Mutating a minibinder against a UspA domain protein

The target was a UspA domain protein, with the sequence: MQNILVGYDGSPSARHAVTFAVDLARRFDARLHVLVVARAPDWGAIELERREMVDYELRHANEVLDEVKARLASSNEYPAFDLVIGQPAKEIVLYAEQHDIDHLVVGHRGHTPFDRWLIGSVARQVLAYAPCAVTIVRDPSTMKKRQAKSGQHAADERPLV

The starting minibinder had the sequence: YNEDDLIYVVRFTRKSKNRVNFVVFLLDKDLKVLKSKRVDNVPLEEIDEKVDEAFEKLLEELQ

This is the structural model for those sequences.
């Protein structure tokens, strides 16, 4: 194991994934790569709206990147950080192919409510096409939310990460 | 063990386009493996259910 990639979107699951990836990189003396993906908009949007959406997504993605850089600044790993524009699963797989990634780490879910609480759509697409082993790290809080909601669903929901 | 203090990890290796093998892990806060279970030859459309079942079994064994 020489090159580890972690996909990062700022969610609680992604934060756990980064912590796991840092420990893994230390144990195997591997290079850590951290990738943030700014989501590209659907091509069906009006051109002006598309530009505004891209600007928003880039600003958000840069904030996420700055946060993880700051959080890992004291790490002896000295990760490679990168930000790309595109579809998250596609860009993660492409990065893994281009940088000889031999292990990929992702959080299980970010912000999508109720549906596929164990494995998110990005993680599933990455798993289908990744050139290497894929590790998915769960946030413990999502286990409690799923159990509580399956028992009863009141109007008071806080679908937080 | 308090379930809130556990870290839940699953590692997938693709077996074919439509099938995976996986290992589920329960870790403590220090990332030490407490329990693990391997499940082989799982269809991609079934992974959510099969992973959930595997974790539930590990939690029962840990209790």
């Amino acid at each position: 194991m020489q090159n580890i990639l972690v996909g990062y979107d700022g969610s609680p699951s992604a934060r756990h994934a980064v912590t796991f990836a840092v420990d893994l990189a230390r144990r195997f003396d591997a290079r850590l790569h951290v990738l943030v993906v700014a989501r590209a908009p659907d091509w069906g949007a009006i051109e002006l709206e598309r530009r505004e959406m891209v600007d928003y997504e880039l600003r958000h993605a840069n904030e996420v990147l700055d946060e993880v850089k700051a959080r890992l600044a004291s790490s002896n790993e000295y990760p490679a950080f990168d930000l790309v524009i595109g579809q998250p699963a596609k860009e993660i797989v492409l990065y893994a192919e281009q940088h000889d990634i031999d292990h990929l780490v992702v959080g299980h879910r970010g912000h999508t409510p109720f549906d596929r609480w164990l494995i998110g759509s990005v993680a599933r697409q990455v798993l289908a096409y990744a050139p290497c082993a894929v590790t998915i790290v769960r946030d413990p809080s999502t286990m409690k939310k799923r159990q509580a909601k399956s028992g009863q669903h009141a109007a008071d929901e806080r679908p937080l990460v | 063990y308090n379930e809130d203090d556990l870290i839940y990890v699953v590692r997938f290796t693709r077996k074919s386009k439509n099938r995976v093998n996986f290992v589920v892990f329960l870790l403590d806060k220090d990332l030490k493996v407490l329990k693990s279970k391997r499940v082989d030859n799982v269809p991609l459309e079934e992974i959510d259910e099969k992973v959930d079942e595997a974790f539930e079994k590990l939690l029962e064994e840990l209790q």

All structures and binding effects described here were inferred by computation, and none was observed in an experiment.

The first candidate carried V20→F in the binder's second strand, where valine lay against target L127. It was predicted to bind better and became the reference. Phenylalanine kept that contact, and its larger ring probably covered the leucine more fully. Elsewhere, binder R14 gained a hydrogen bond to the backbone of target L127 and binder L31 reached target T19, while binder F12 and I47 lost touch with target I119.

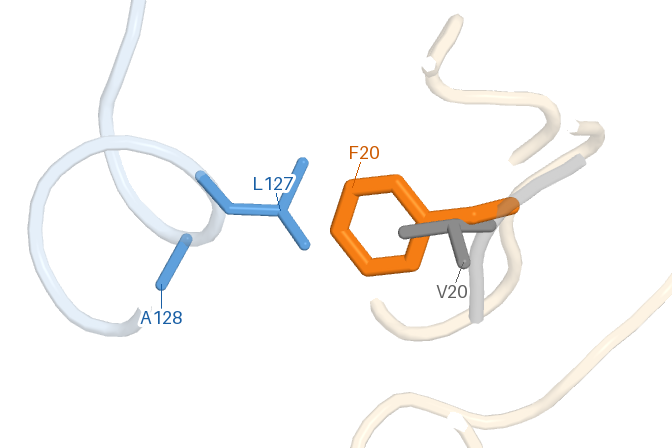
V20→F beside target L127 and A128, with the old side chain in gray, the new one in orange and target residues in blue. Each close-up shows one of several predicted models, with close polar atoms joined by dashes; the text goes by what most predictions agree on, which may be fewer bonds.

The second candidate combined Y8→R, F25→E and D52→E. Binder Y8, in the first strand, touched target W117 and P140 and made a backbone hydrogen bond with R138. F25 had no lasting target contact, and D52, in the helix, touched target W117 and formed a salt bridge with R116. Predicted affinity was about unchanged, so the reference stayed. R8 kept the backbone bond but placed its positive charge near target R138, E25 remained uninvolved, and E52 hydrogen-bonded to the W117 backbone. Binder I7 also reached target H16 and P140, so gains and losses may have cancelled.

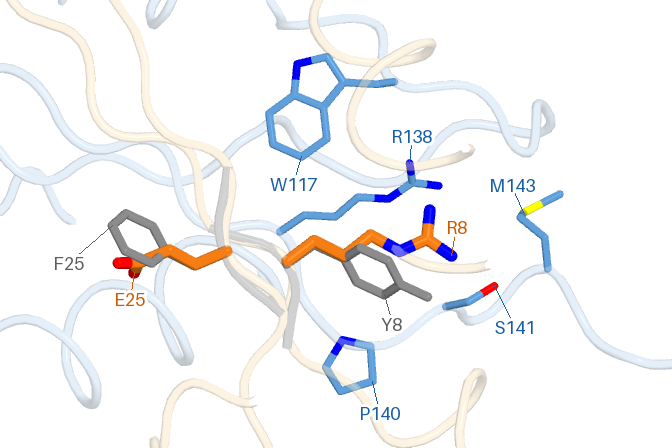
Y8→R and F25→E, with target W117, R138, P140 and M143.

F12→N came next, in the first strand. The phenylalanine rested against target L127 and I136, and its backbone paired with V134. The mutation was predicted to impair binding and was dropped. The binder took a different pose, with N12 hydrogen-bonded to the backbone of target A128. A small polar amide was probably a poor substitute for a ring seated among hydrophobic side chains.

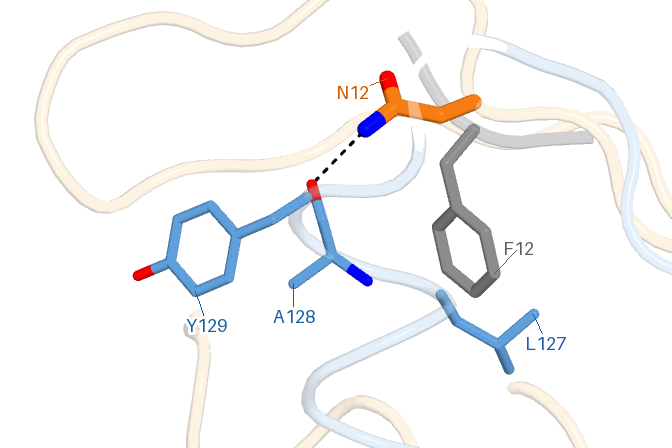
F12→N near target L127, A128 and Y129, with the earlier binder superimposed on the new pose.

In the same strand, V10→L changed a residue that touched target W117 and paired through its backbone with I136. This candidate was predicted to bind worse and was set aside. Leucine kept the backbone bond, but its side chain met I136 instead of W117. The contacts gave no clear cause, although valine's branching close to the backbone generally suits strands better.

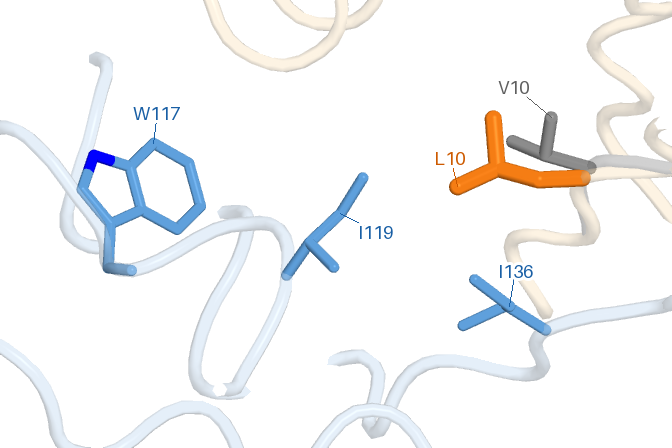
V10→L with target W117, I119 and I136.

K15→V replaced a first-strand lysine that made no persistent contact with the target. It was predicted to be tolerated, with no gain, and was not kept. Valine also stayed clear of the target, which likely explains the indifference, although binder L31 lost its contact with target T19.

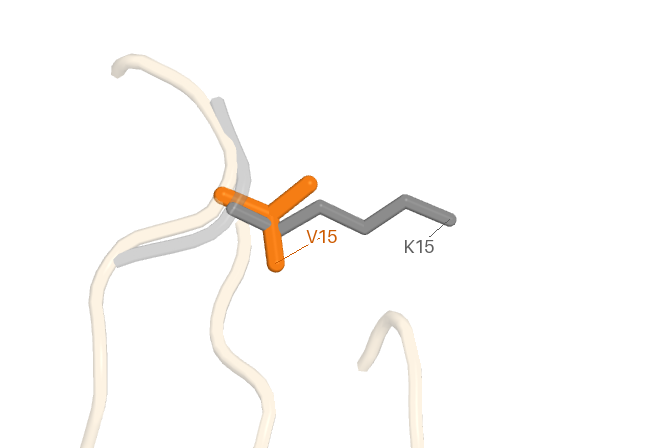
K15→V, with no target residue near enough to be drawn.

The next candidate carried R11→T, at a first-strand position where arginine leaned against target H103. Predicted affinity increased, and this became the reference. Threonine formed a hydrogen bond with target T135. It probably suited the site because it favors strands and offers a hydroxyl on a short side chain, which has less freedom to lose on binding than a long arginine.

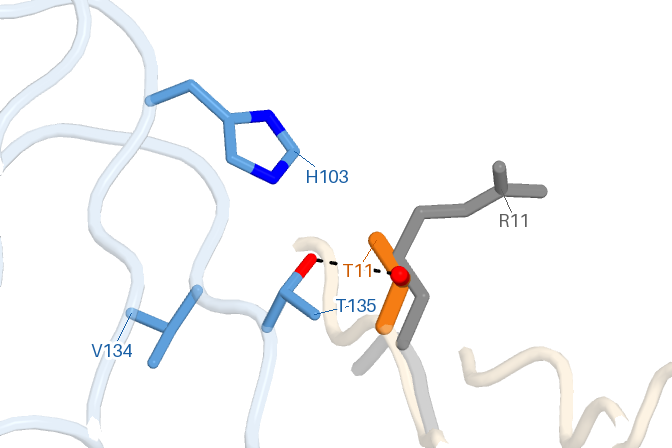
R11→T with target H103, V134 and T135.

F12→K put lysine in place of the ring that contacted target L127 and I136 and whose backbone paired with V134. It was predicted to be severely damaging and was discarded. The pose shifted, and K12 hydrogen-bonded to the backbone of target A130. Binder V9 left target F20 and V137 for T135, and binder R14 lost its bond to L127, while binder V10 and F22 moved against that leucine. As with asparagine, the hydrophobic site apparently could not accommodate a polar group, and a charge would be especially costly to bury.

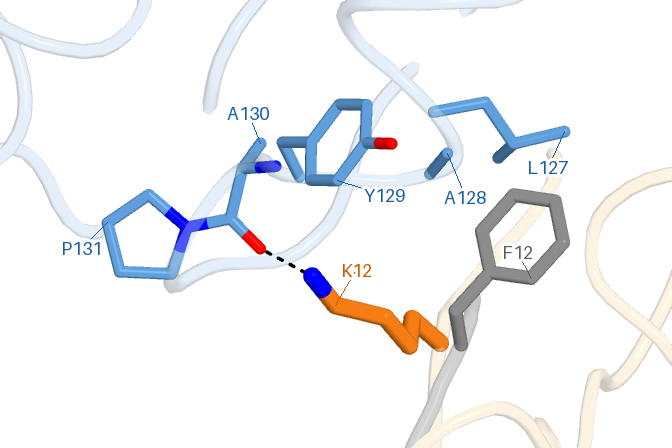
F12→K near target L127, A128, Y129 and A130, with the earlier binder superimposed on the new pose.

D52→E was then tested alone. The aspartate touched target W117 and formed a salt bridge with R116. Predicted binding stayed much the same, and the reference was retained. Glutamate kept the W117 contact without the salt bridge, suggesting that this charge pair contributed little.

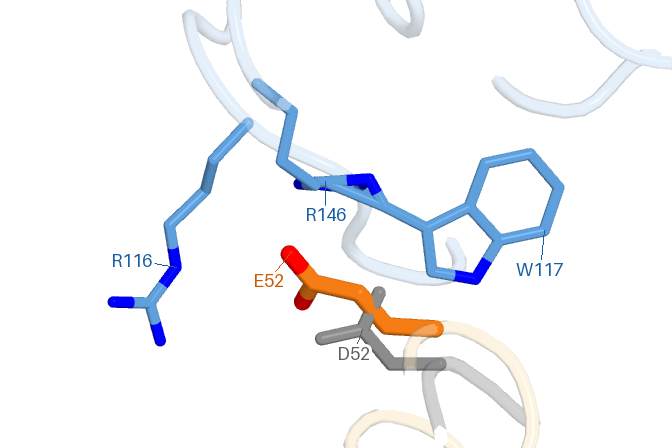
D52→E with target R116, W117 and R146.

Another candidate joined F12→M, V51→W and D52→E. Binder F12 sat against target L127 and I136, the helix residues V51 and D52 both touched target W117, and D52 also paired with R116. The combination was predicted to destabilize the complex greatly and was not adopted. M12 kept L127 and the backbone bond to V134 but lost I136. W51 spread across target H108, W117, I119 and I136 and bonded to the W117 backbone, while E52 still touched W117. Since D52→E alone had been neutral, the likelier causes were the missing ring at position 12, crowding by the tryptophan, or both. Additional contacts did not guarantee a better prediction.

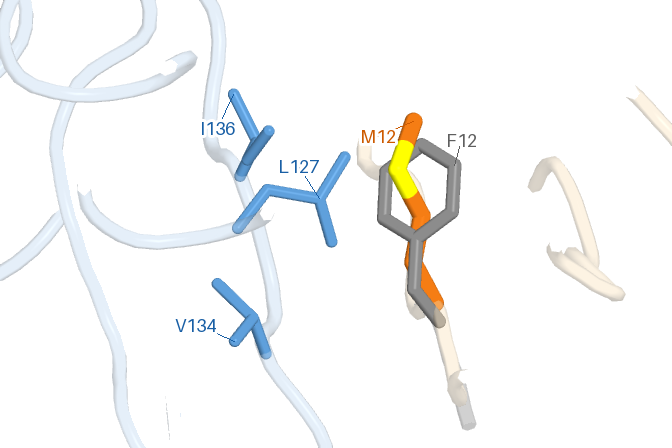
F12→M with target L127, V134 and I136.

E3→L altered a loop residue near the binder's N-terminus that had no regular target partner. The mutation was predicted to be neutral and was left out. Leucine only grazed target Q147, probably too lightly for its hydrophobicity to matter.

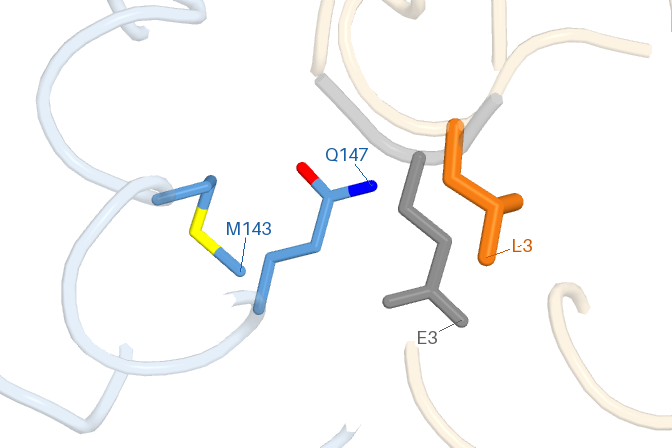
E3→L with target M143 and Q147.

L31→N changed a loop leucine that rested on target D23. The candidate was predicted to bind about as well as the reference, which stayed in place. Asparagine brushed target T19, F20 and D23, and binder R14 lost a hydrogen bond to the backbone of target A130. Neither that bond nor the leucine seemed essential.

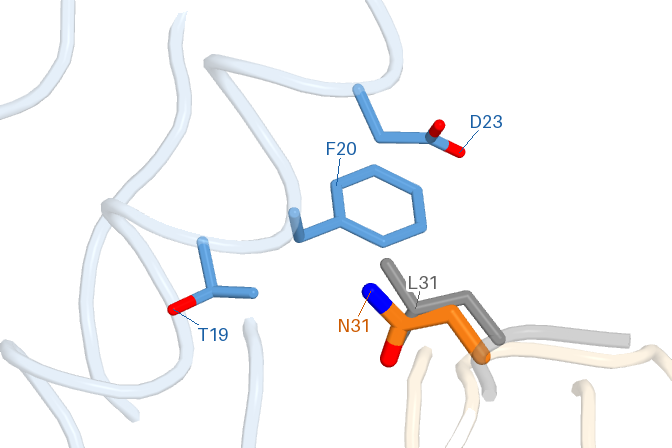
L31→N with target T19, F20 and D23.

Y1→F removed the hydroxyl from the binder's first residue, which had no consistent contact with the target. Predicted affinity hardly moved, and the mutation was not retained. Phenylalanine found no partner either, as might be expected at a chain end outside the interface.

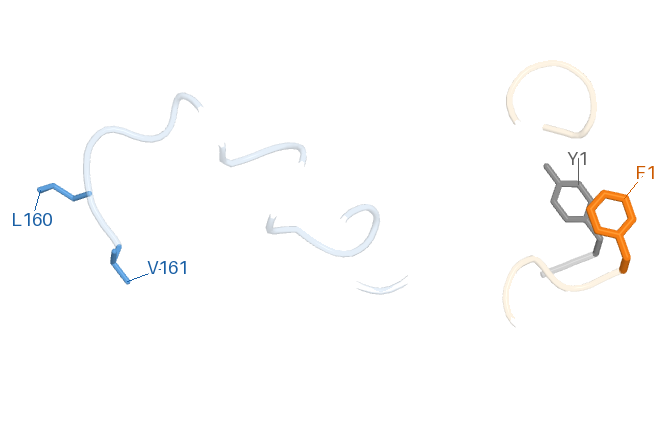
Y1→F with target L160 and V161.

The following candidate carried Y8→W, R14→T and E56→D. Binder Y8 lay against target R138 and paired with its backbone. R14, in the first strand, hydrogen-bonded to the backbones of target L127, A128 and A130, and E56, in the helix, formed a salt bridge with target R116. The set was predicted to impair binding and was dropped. W8 kept its hold on R138 and added R116 and W117, and D56 kept the salt bridge, but T14 lost contact with the target. Arginine can reach backbone carbonyls that threonine cannot, so its removal was a plausible cause, though it was not tested alone.

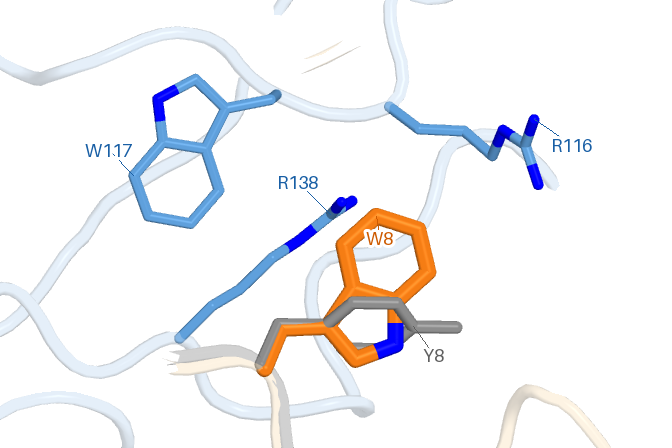
Y8→W with target R116, W117 and R138.

D4→E, L44→F and D52→S were then introduced together. Binder D4, in a loop, lightly touched target P140, K144 and Q147. L44, in the helix, contacted target L127 and A128, and D52 contacted W117 and R116. This combination was predicted to be advantageous and became the reference. E4 settled against target K144, and F44 extended to R124 while keeping L127 and A128. S52 retained W117 without the R116 salt bridge, and binder R14 lost its bond to A130. Broader coverage by the ring and the longer reach of glutamate may both have helped, but no single mutation could be credited.

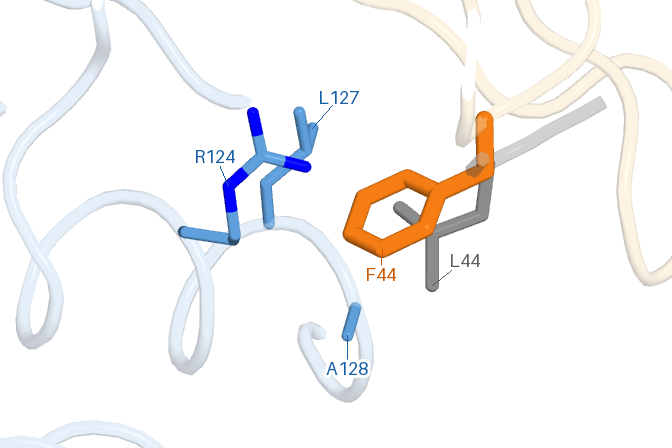
L44→F with target R124, L127 and A128.

Y8→W was next tried by itself. In this reference, the tyrosine touched target W117, R138 and M143. The mutation was predicted to be tolerated without benefit and was not carried forward. Tryptophan lost M143 but kept W117, R138 and the backbone bond to R138. Either ring apparently sufficed, which made Y8→W a less likely cause of the earlier loss with R14→T and E56→D.

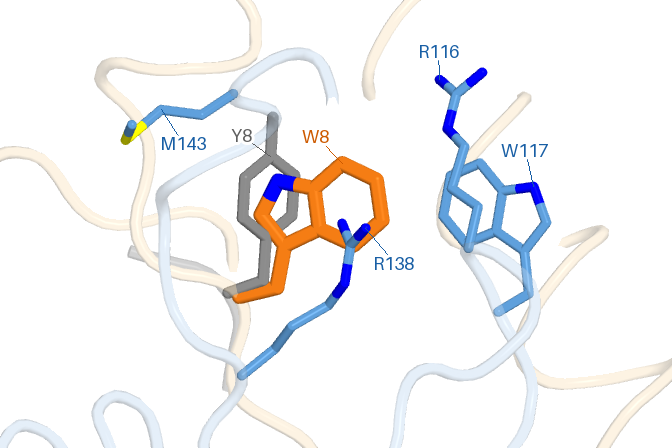
Y8→W with target R116, W117, R138 and M143.

S52→F enlarged the helix residue that lay against target W117. Predicted binding was essentially unchanged, so serine stayed. The ring only skimmed target D115, R116 and L118. Together with the glutamate result, this suggested a permissive position with no pocket to fill.

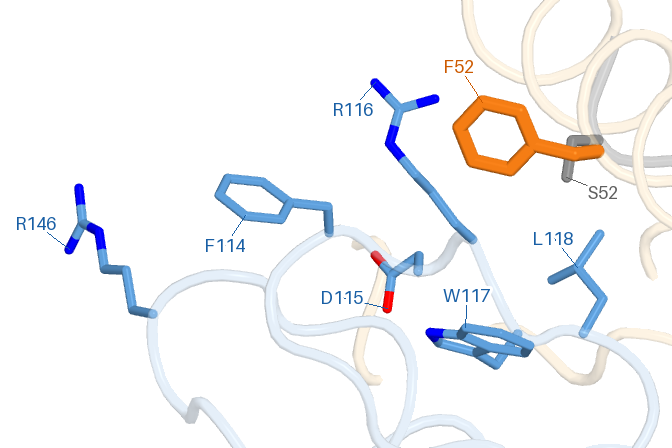
S52→F with target D115, R116, W117 and L118.

A further candidate combined R14→I, F44→I and I47→M. Binder R14 hydrogen-bonded to the backbones of target L127 and A128, F44 covered target R124, L127 and A128, and I47, in the helix, touched L127. Predicted affinity decreased, and the reference was kept. I14 and I44 made only glancing contacts, with target A130 and R124 respectively, while M47 turned to target I119 and binder S52 gained a bond to the W117 backbone. All three positions had let go of L127, which probably explained the loss, although their shares could not be separated.

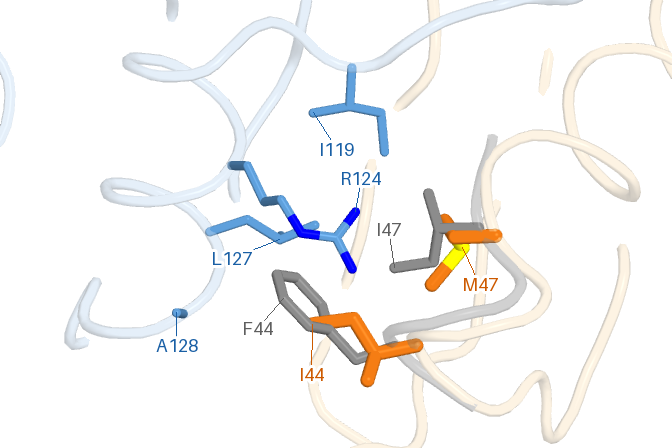
F44→I and I47→M with target I119, R124, L127 and A128.

T11→S, D48→I and F55→R were also tested together. Binder T11 hydrogen-bonded to target T135. In the helix, D48 touched target L118, bonded to the I119 backbone and formed a salt bridge with R124, while F55 lay against target W117. The candidate was predicted to bind far worse and was discarded. S11 kept its hydrogen bond, but I48 lost the polar interactions and touched W117 instead. R55 contacted target M143 and brought positive charge close to R138 and R146. Losing the aspartate's bonds and adding repulsion were both plausible causes, though neither was isolated.

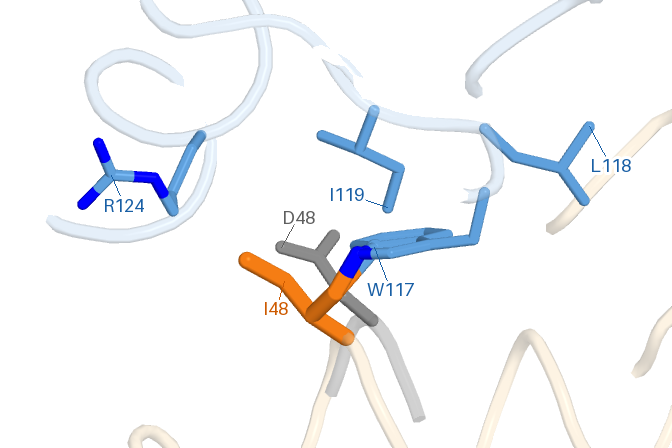
D48→I with target W117, L118, I119 and R124.

The best design overall carried D4→E, R11→T, V20→F, L44→F and D52→S. It was predicted to bind far better than the starting minibinder, and its interface was modelled with confidence. Its sequence was: YNEEDLIYVVTFTRKSKNRFNFVVFLLDKDLKVLKSKRVDNVPFEEIDEKVSEAFEKLLEELQ

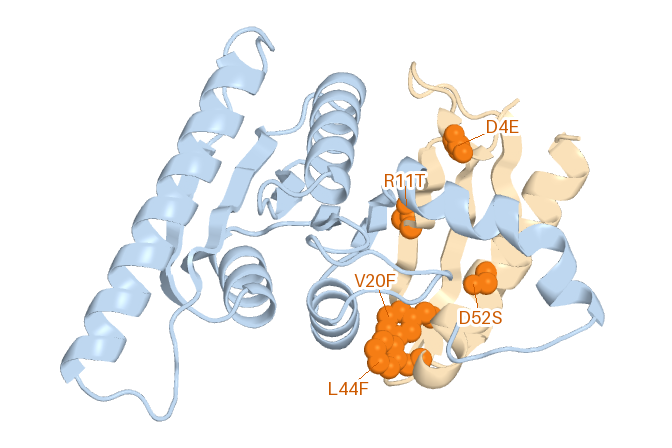
The final complex, with the target in pale blue, the binder in pale orange and side chains that differ from the start as orange spheres.

The predictions favored a binder whose first strand paired with the target's, through backbone hydrogen bonds from binder Y8, V10 and F12 to target R138, I136 and V134. Along that strand, they preferred valine to leucine at position 10, threonine at 11 to bond with target T135, and phenylalanine at 12 to sit against target I119, L127 and I136. Target L127 was the center of a hydrophobic patch, also covered by binder F20, F44 and I47. Phenylalanine at 20 was supported by a single mutation, whereas the evidence at 44 and 47 came from combinations.

Combined mutations also pointed to keeping arginine at binder position 14 for the target backbone at L127 and A128, aspartate at 48 for target R124 and the I119 backbone, and phenylalanine at 55 for target W117. Binder positions 1, 3, 15, 31 and 52 accepted substitutions with little predicted effect, and position 8 accepted either tyrosine or tryptophan. The predictions argued most clearly against polar or charged residues at position 12 and, less certainly, against great bulk at 51 or positive charge at 55, near target R138 and R146.